The target was a bacterial DUF3791 domain-containing protein.

Target sequence: MDGEVLEKVYQERLEERIIAYLAQVRKCSLEEAMDLYYQSKLADKIHEGVEGIQYLDYKVLVQILEETELSAKHS

Starting nanobody, numbered sequentially along the chain: EVQLVESGGGLVQPGGSLTLSCAASGFAVSDIGMAWYRQAPGKKRELVAFIIMRGYTDYMDSVKGRFTISRDNAKNSVYLQMNSLRAEDTAVYYCAALLPDHLDFSWGQGTLVTVSS

Predicted structure:
């Protein structure tokens, strides 16, 4: 178990929490929240570990997503 | 056109306090996420504190209870209040703005904080 494996597990747990909370905040299905999250630029930044944003609390990350990518989205 | 200017760094004894300031131009600090990062010699730059547009904050574990991020929308500025400073807090502190278009950071030039006896 090296640090790369632990980081992968950390990110998977983080993403599960993001998706669940996003579904709760938007009052949508988990499937819809998963689609919104994985299509987002935020998901890419978290996966890459850009500037350590993956260490922000999952509720803060959902709010960032809501305030940036999802607030201006046209469907 | 986006600019961030930090100030307030200096030499301080362990247990002391400092307030860092970040004056922003080219955008309103209320309209994007703002952060403080720090970089100690020989280490990677690390996130210290974050404040989102709604005003919710988050901190790295080692500074929780000692550091407070805040903003003043009228002065278009962000602050980091640092209390109970320790030697391991010695670093160059950077103000950062999370630009919403591509979720890229814009950085200031940094201000040095040295905590030493």
């Amino acid at each position: 178990m090296d640090g790369e494996v632990l980081e992968k597990v950390y990110q998977e747990r983080l993403e599960e929490r993001i998706i669940a909370y996003l579904a709760q905040v938007r009052k949508c299905s988990l499937e819809e929240a998963m689609d919104l999250y994985y299509q987002s630029k935020l998901a890419d930044k978290i996966h890459e570990g850009v500037e350590g944003i993956q260490y922000l609390d999952y509720k803060v990350l959902v709010q960032i997503l809501e305030e940036t990518e999802l607030s201006a989205k046209h469907s | 056109e986006v600019q961030l200017v930090e100030s307030g760094g200096g030499l301080v004894q362990p247990g002391g306090s400092l307030t860092l300031s970040c004056a922003a131009s080219g955008f309103a600090v209320s309209d994007i996420g703002m952060a403080w990062y720090r970089q100690a010699p020989g280490k990677k730059r690390e996130l210290v504190a974050f404040i989102i547009m709604r005003g919710y904050t988050d901190y790295m574990d080692s500074v929780k209870g000692r550091f407070t991020i805040s903003r003043d929308n009228a002065k278009n500025s962000v602050y980091l209040q640092m209390n109970s400073l320790r030697a391991e807090d010695t670093a160059v502190y950077y103000c950062a703005a999370l630009l919403p278009d591509h979720l890229d950071f814009s950085w200031g030039q940094g201000t040095l904080v040295t905590v030493s006896s």

Every structure and outcome here was computed, so the verdicts reflect predicted interfaces rather than measured affinities.

## Round 1: Ile52Lys and Met53Tyr

The first replacements were Ile52Lys and Met53Tyr, in the binder's CDR2 loop, and the variant was predicted to bind far more loosely than the starting design, our first incumbent. Ile52 had rested against the target's Gln63, Ile64 and Glu67, while Met53 touched Glu67 and hydrogen-bonded to it through its own backbone. The variant could not be placed reliably. A long, charged lysine may have fitted poorly against that helix, though this pair could not separate the two effects.

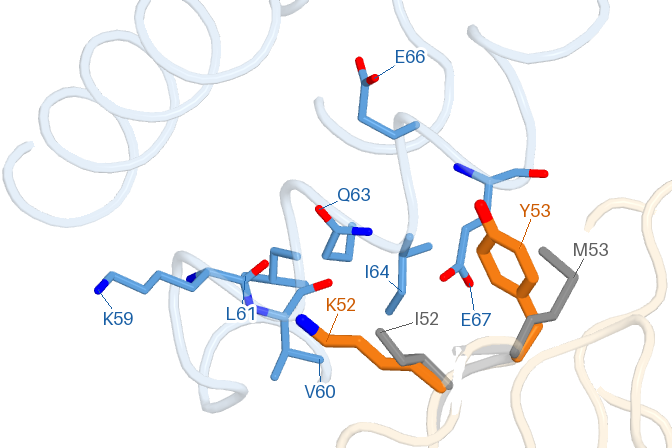
Ile52Lys and Met53Tyr are laid onto the incumbent's pose, with old side chains gray, new ones orange, and target residues, including Gln63, Ile64 and Glu67, blue. In every panel, a dashed line is a polar contact in that particular model; the text follows the consensus of the predictions, so the two can differ.

## Round 2: Asp101Glu

For Asp101Glu, in CDR3, the prediction was binding much weakened relative to the incumbent. Asp101 had made a backbone hydrogen bond to the target's Lys41, and with glutamate no dependable complex emerged. You might have expected an extra methylene to be harmless, since the charge stayed and the bond came from the main chain. The contacts did not explain this loss.

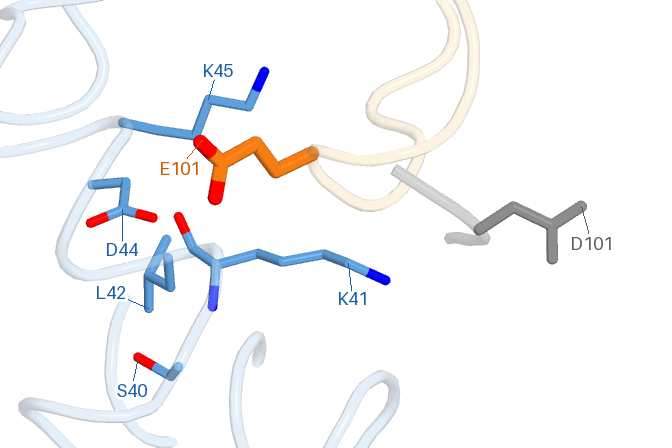
Asp101Glu is overlaid on the incumbent's pose beside the target's Lys41, Asp44 and Lys45.

## Round 3: Asp58Glu

Asp58Glu, in CDR2, came out as likely to bind far more loosely than the incumbent. Aspartate had lain against the target's Leu56 and hydrogen-bonded to the backbone of its neighbor Asp57, whereas the variant's position was uncertain. Hydrogen bonds are fussy about distance and angle, so the longer side chain plausibly overshot its partner on this target loop.

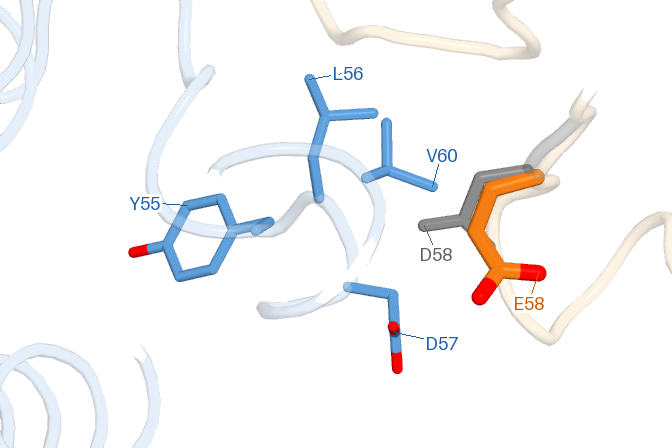
Asp58Glu is superimposed on the incumbent's pose near the target's Leu56 and Asp57.

## Round 4: Pro100Gln and Phe105Ile

It seemed that Pro100Gln with Phe105Ile, both in CDR3, left predicted affinity far lower. Pro100 had touched the target's Thr68, and Phe105 had lain against the target's Glu51. No trustworthy arrangement survived the pair. Either a looser loop without proline or the loss of a flat aromatic face could have been responsible.

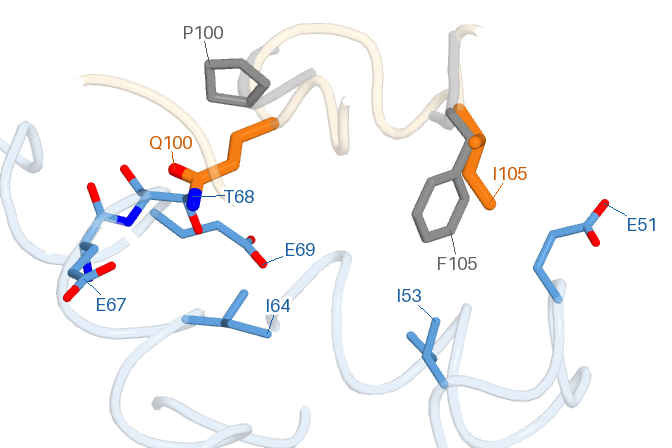
Pro100Gln and Phe105Ile are laid onto the incumbent's pose with the target's Glu51 and Thr68.

## Round 5: Pro100Leu and Phe105Asn

With Pro100Leu and Phe105Asn, the binder was predicted to hold the target far less firmly. The same contacts with the target's Thr68 and Glu51 were at stake, and again the complex was too uncertain to read. Small, polar asparagine seemed a poor stand-in for a phenyl ring, but position 100 had changed too, so the blame stayed unassigned.

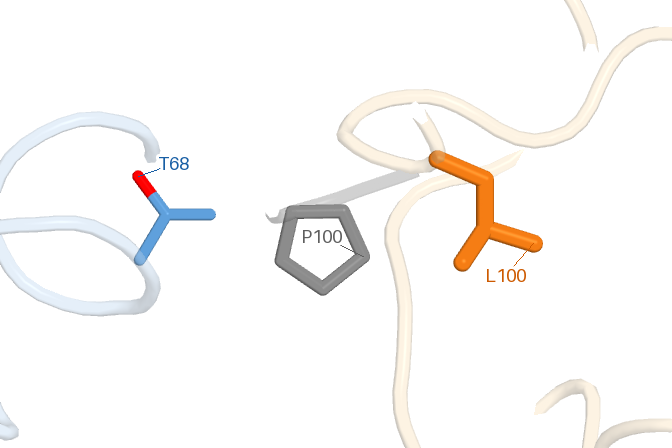
Pro100Leu is overlaid on the incumbent's pose next to the target's Thr68.

## Round 6: Arg54Tyr and His102Trp

Arg54Tyr in CDR2, together with His102Trp in CDR3, was strongly unfavorable for modelled binding. Arg54 had hydrogen-bonded to the target's Gln63 and engaged Glu67 through packing and a backbone hydrogen bond. The backbone of His102 had bonded to the target's Lys45. The variant found no convincing fit, perhaps because it lost a flexible, positive side chain beside an acidic helix, or because tryptophan needed too much room.

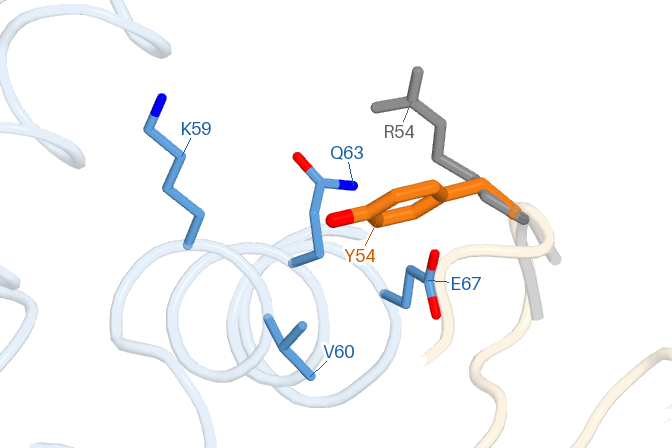
Arg54Tyr is superimposed on the incumbent's pose by the target's Gln63 and Glu67.

## Round 7: Arg54Ser

As for Arg54Ser on its own, that binder was predicted to bind far more loosely. Arginine's contacts with the target's Gln63 and Glu67 gave way to an unresolved complex. Here we could attribute the loss to a single position. Serine can hydrogen-bond, but it presumably lacked the reach and positive charge that suited this patch.

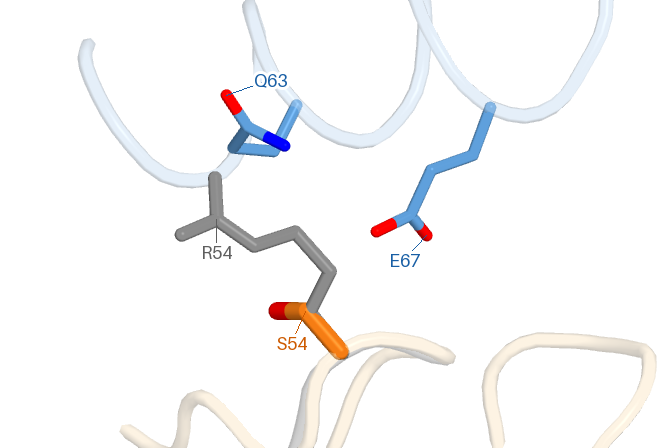
Arg54Ser is laid onto the incumbent's pose facing the target's Gln63 and Glu67.

## Round 8: Phe50Val and Ile52Pro

For Phe50Val with Ile52Pro, the computed verdict was severely weakened binding. The binder's Phe50 had spanned the target's Leu56 and Ile64, with Ile52 alongside on Gln63, Ile64 and Glu67. No new contacts could be trusted. Valine may have been too small to cover that hydrophobic patch, and proline, which has no backbone amide hydrogen, may have distorted CDR2.

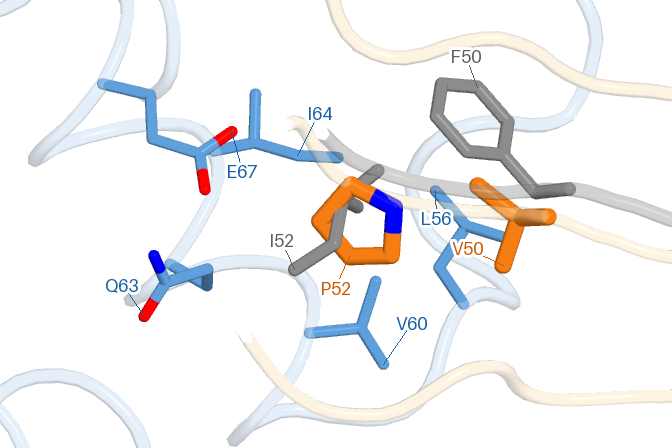
Phe50Val and Ile52Pro appear with the target's Leu56, Gln63, Ile64 and Glu67.

## Round 9: Ile52Lys

Ile52Lys alone gave a binder expected to be far looser than the incumbent. Isoleucine had nestled against the target's Gln63, Ile64 and Glu67, but the lysine variant had no credible placement. So lysine was sufficient for a loss like that in round 1. My reading is that the nearby glutamate could not repay the cost of crowding a long, charged group into the interface.

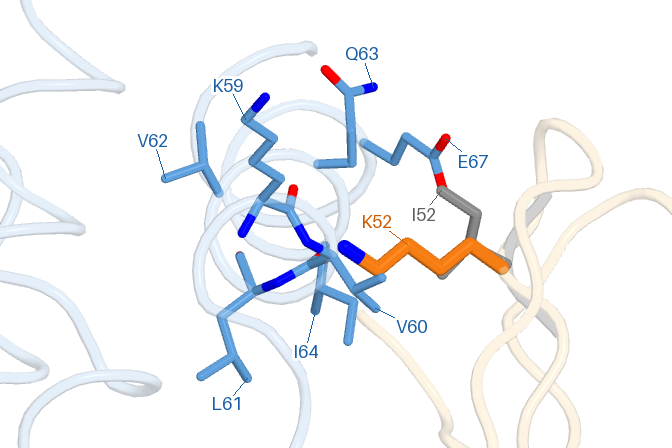
Ile52Lys is overlaid on the incumbent's pose against the target's Gln63, Ile64 and Glu67.

## Round 10: Arg54Tyr and Asp58Ser

Arg54Tyr and Asp58Ser appeared to leave computed affinity far lower. Arg54 had held the target's helix at Gln63 and Glu67, and Asp58 its loop at Leu56 and Asp57. With both replaced, the binding arrangement was undetermined. Each position had already been sensitive to a single replacement, so both changes may have contributed.

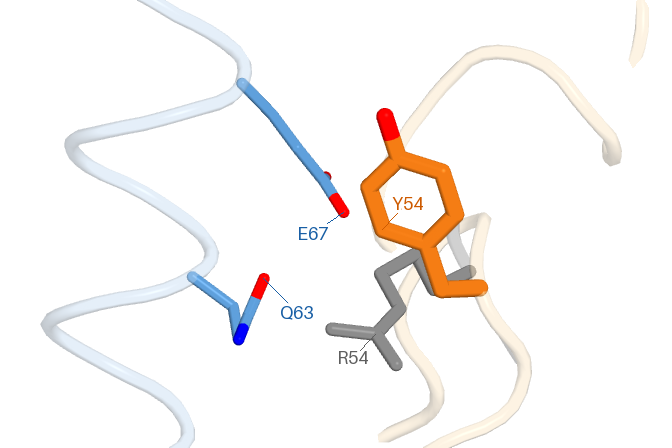
Arg54Tyr is shown beside the target's Gln63 and Glu67.

## Round 11: Ile52Ala and Pro100Ala

With Ile52Ala and Pro100Ala, the modelled binder held on far less firmly. Ile52 had covered the target's Gln63, Ile64 and Glu67, and Pro100 had met Thr68, but the variant could not be positioned with any assurance. Alanine's methyl group offers little packing and no hydrogen bond, so trimming two loops at once may have removed support without giving anything back.

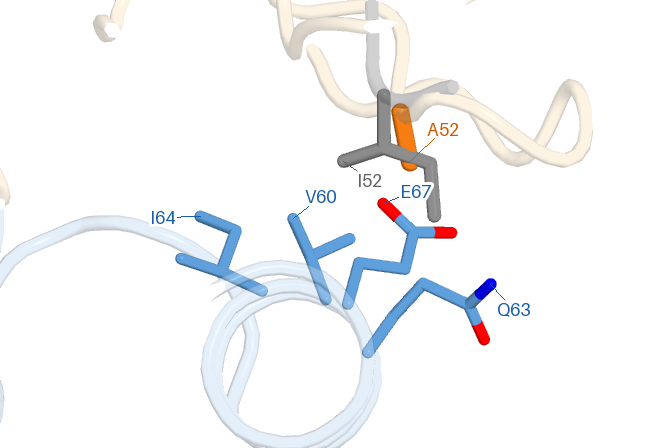
Ile52Ala appears opposite the target's Gln63, Ile64 and Glu67.

## Round 12: Tyr56Thr

Tyr56Thr, in the binder's CDR2, was favorable for predicted binding, and the variant became the incumbent. Tyrosine had made no consistent contact with the target, whereas threonine hydrogen-bonded to the target's Gln63. Both side chains carry a hydroxyl, but threonine holds it close to the backbone, which apparently put it at a suitable distance from the glutamine's amide.

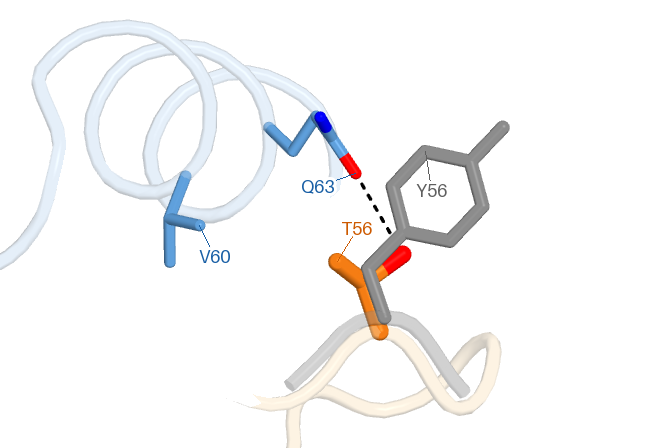
Tyr56Thr is shown with the target's Val60 and Gln63.

## Round 13: Asp58Met and Phe105Tyr

On this new incumbent, Asp58Met with Phe105Tyr was predicted to bind far more loosely, and neither was kept. Asp58 had engaged the target's Leu56 and Asp57, and Phe105 its Glu51, while the variant yielded no reliable complex. Methionine could not be expected to reproduce aspartate's hydrogen bond to the target backbone. That was a plausible cause, although tyrosine's added hydroxyl was not tested separately.

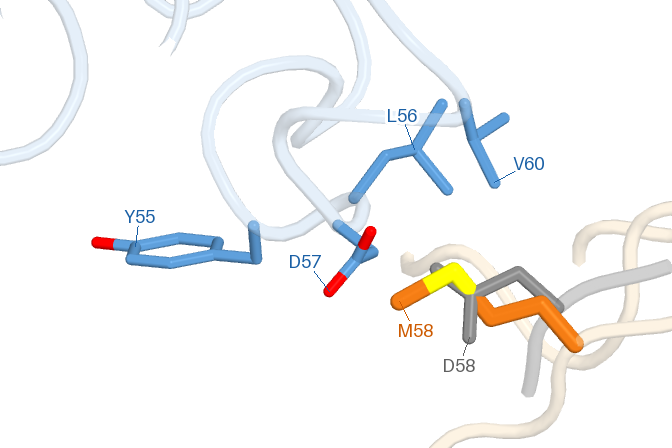
Asp58Met appears near the target's Tyr55, Leu56 and Asp57.

## Round 14: Ile52Thr and Met53Ile

For Ile52Thr with Met53Ile, the prediction was improved binding, and both were carried forward. Thr52 gave up isoleucine's packing against the target's Ile64 and Glu67, but stayed against Gln63 and gained a hydrogen bond to it. Ile53 kept methionine's packing and backbone hydrogen bond with Glu67. Threonine is branched like isoleucine and adds a hydroxyl, which made the new bond an attractive explanation, but the gain belonged to the pair.

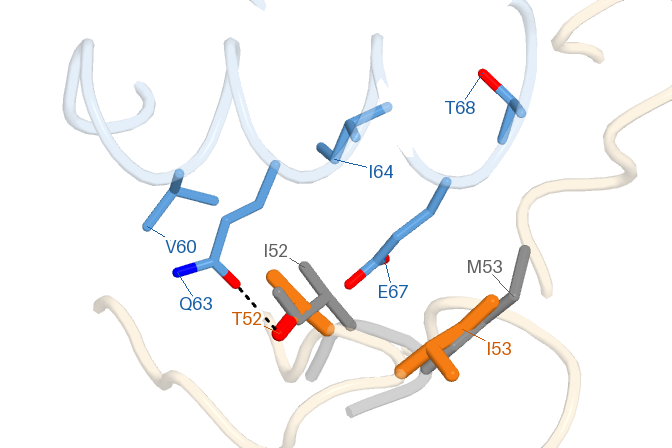
Ile52Thr and Met53Ile are shown along the target's Gln63, Ile64 and Glu67.

## Round 15: Ile53Met and Pro100Lys

Ile53Met with Pro100Lys was computed to bind about on par with the incumbent, which stayed in place. Met53 retained the packing and backbone bond with the target's Glu67, and Lys100 leaned on Thr68 as proline had, presumably through its hydrocarbon stem. Unless two effects cancelled, both positions were fairly tolerant. That shifted suspicion in rounds 4 and 5 toward the loss of the binder's Phe105.

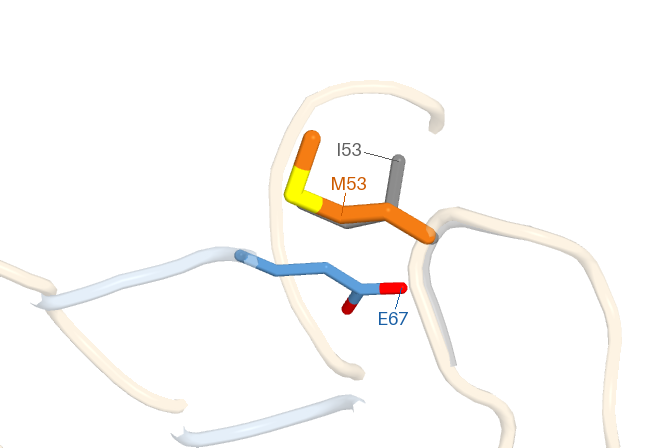
Ile53Met appears next to the target's Glu67.

## Round 16: Asp58Tyr and Leu98Val

It seemed that Asp58Tyr in CDR2 and Leu98Val in CDR3 left predicted affinity far lower. Asp58 had fitted against the target's Leu56 and the backbone of Asp57, and Leu98 had reached the target's Ile64. The variant's placement was too doubtful to interpret. A bulky ring may have disrupted the first contact while a shortened side chain weakened the second.

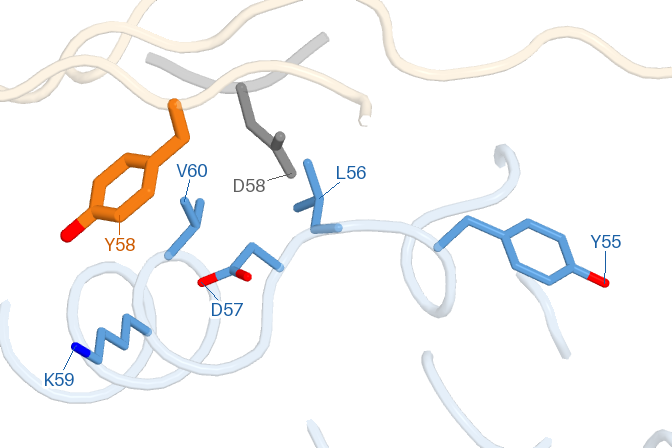
Asp58Tyr is shown by the target's Tyr55, Leu56 and Asp57.

## Round 17: Leu98Val and Pro100Ala

With Leu98Val and Pro100Ala, the binder was expected to hold the target less firmly, so the incumbent stood. Ala100 still touched the target's Thr68, but Val98 lost leucine's steady contact with Ile64, probably for want of reach. The backbone bond from the binder's Asp101 to the target's Lys41 also disappeared, suggesting that CDR3 had shifted. The drop was milder than in round 16, which shared Leu98Val, pointing to Asp58Tyr as an added burden there.

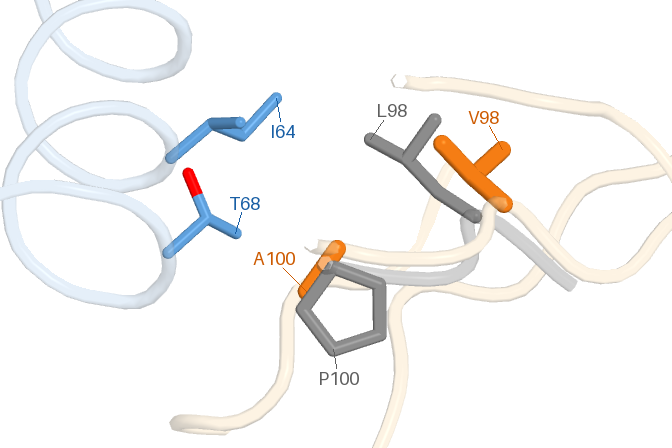
Leu98Val and Pro100Ala appear with the target's Ile64 and Thr68.

## Round 18: Ile53Val and His102Thr

Ile53Val with His102Thr was favorable for modelled binding, and both entered the incumbent. Val53 preserved the packing and backbone hydrogen bond with the target's Glu67. By this stage the binder's His102 only grazed the target's Lys41 and Lys45, and threonine did the same. Both side chains became smaller, but the contacts did not account for the gain.

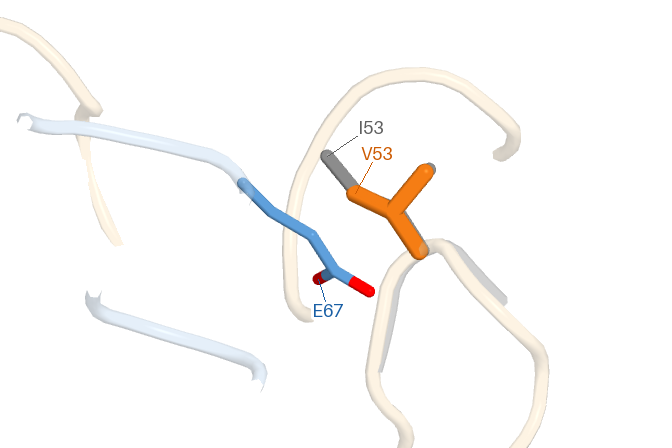
Ile53Val is shown against the target's Glu67.

## Round 19: Phe50Pro

As for Phe50Pro, that binder was predicted to bind far more loosely, and the replacement was dropped. The phenyl ring had bridged the target's Leu56 and Ile64, and with proline no well-defined complex remained. Proline probably left that hydrophobic surface uncovered, and it may also have disturbed the binder's own strand.

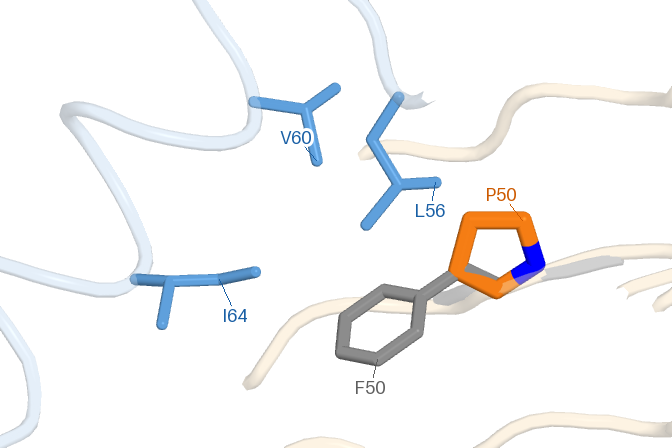
Phe50Pro is laid onto the incumbent's pose near the target's Leu56, Val60 and Ile64.

## What the predictions favored

The best design of the series differed from the start by Ile52Thr, Met53Val, Tyr56Thr and His102Thr. It ranked far above the start in predicted binding, and its interface was modelled with confidence.

Final sequence: EVQLVESGGGLVQPGGSLTLSCAASGFAVSDIGMAWYRQAPGKKRELVAFITVRGTTDYMDSVKGRFTISRDNAKNSVYLQMNSLRAEDTAVYYCAALLPDTLDFSWGQGTLVTVSS

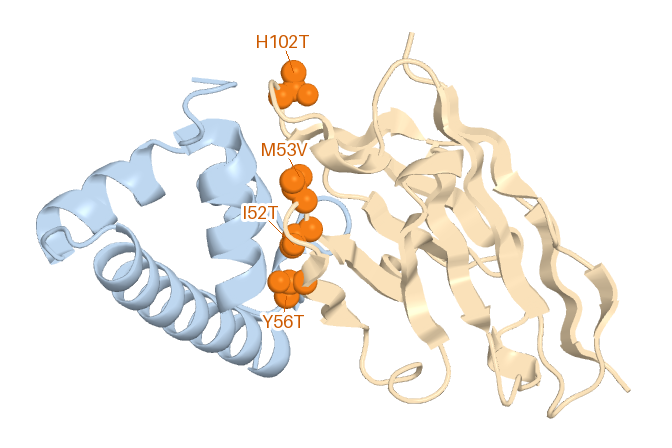
The whole final complex is shown with the target pale blue, the binder pale orange, and side chains that differ from the start as orange spheres.

So what did this target want from a binder? Along the target's helix, the predictions favored short hydrogen-bonding side chains around Gln63, supplied by the binder's Thr52 and Thr56. They also favored a long, positive residue at binder position 54, where arginine ended up in salt bridges with the target's Glu66 and Glu67. Binder position 53 bonded to Glu67 through its backbone and accepted methionine, isoleucine or valine.

The target's Leu56 and Ile64 were best served by ample hydrophobic cover, with the binder's Phe50 across both, Leu47 on Leu56 and Leu98 on Ile64. Beside them, the predictions favored the binder's short Asp58 against the backbone of the target's Asp57, and framework Met60 rested on the target's Tyr55.

The target's Glu51 was surrounded by the binder's aromatic Tyr37, Phe105 and Trp107, with a salt bridge from Arg45. In CDR3, Asp101 bonded to the target's Lys41, Asp104 paired with Lys45, and Leu103 lay against Lys41, Leu42, Lys45 and Thr68. The framework residues, Leu103 and Asp104 were never varied, so their case rested on modelled contacts alone.

The clearest things to avoid in the binder were proline at 50, lysine at 52, serine at 54, and even the conservative glutamate at 58 or 101. Shortening Leu98 and replacing Phe105 also looked unfavorable, though only in paired replacements. Overall, the predictions favored keeping the hydrophobic cover and charged partners intact while bringing small hydroxyl side chains up to the target's Gln63.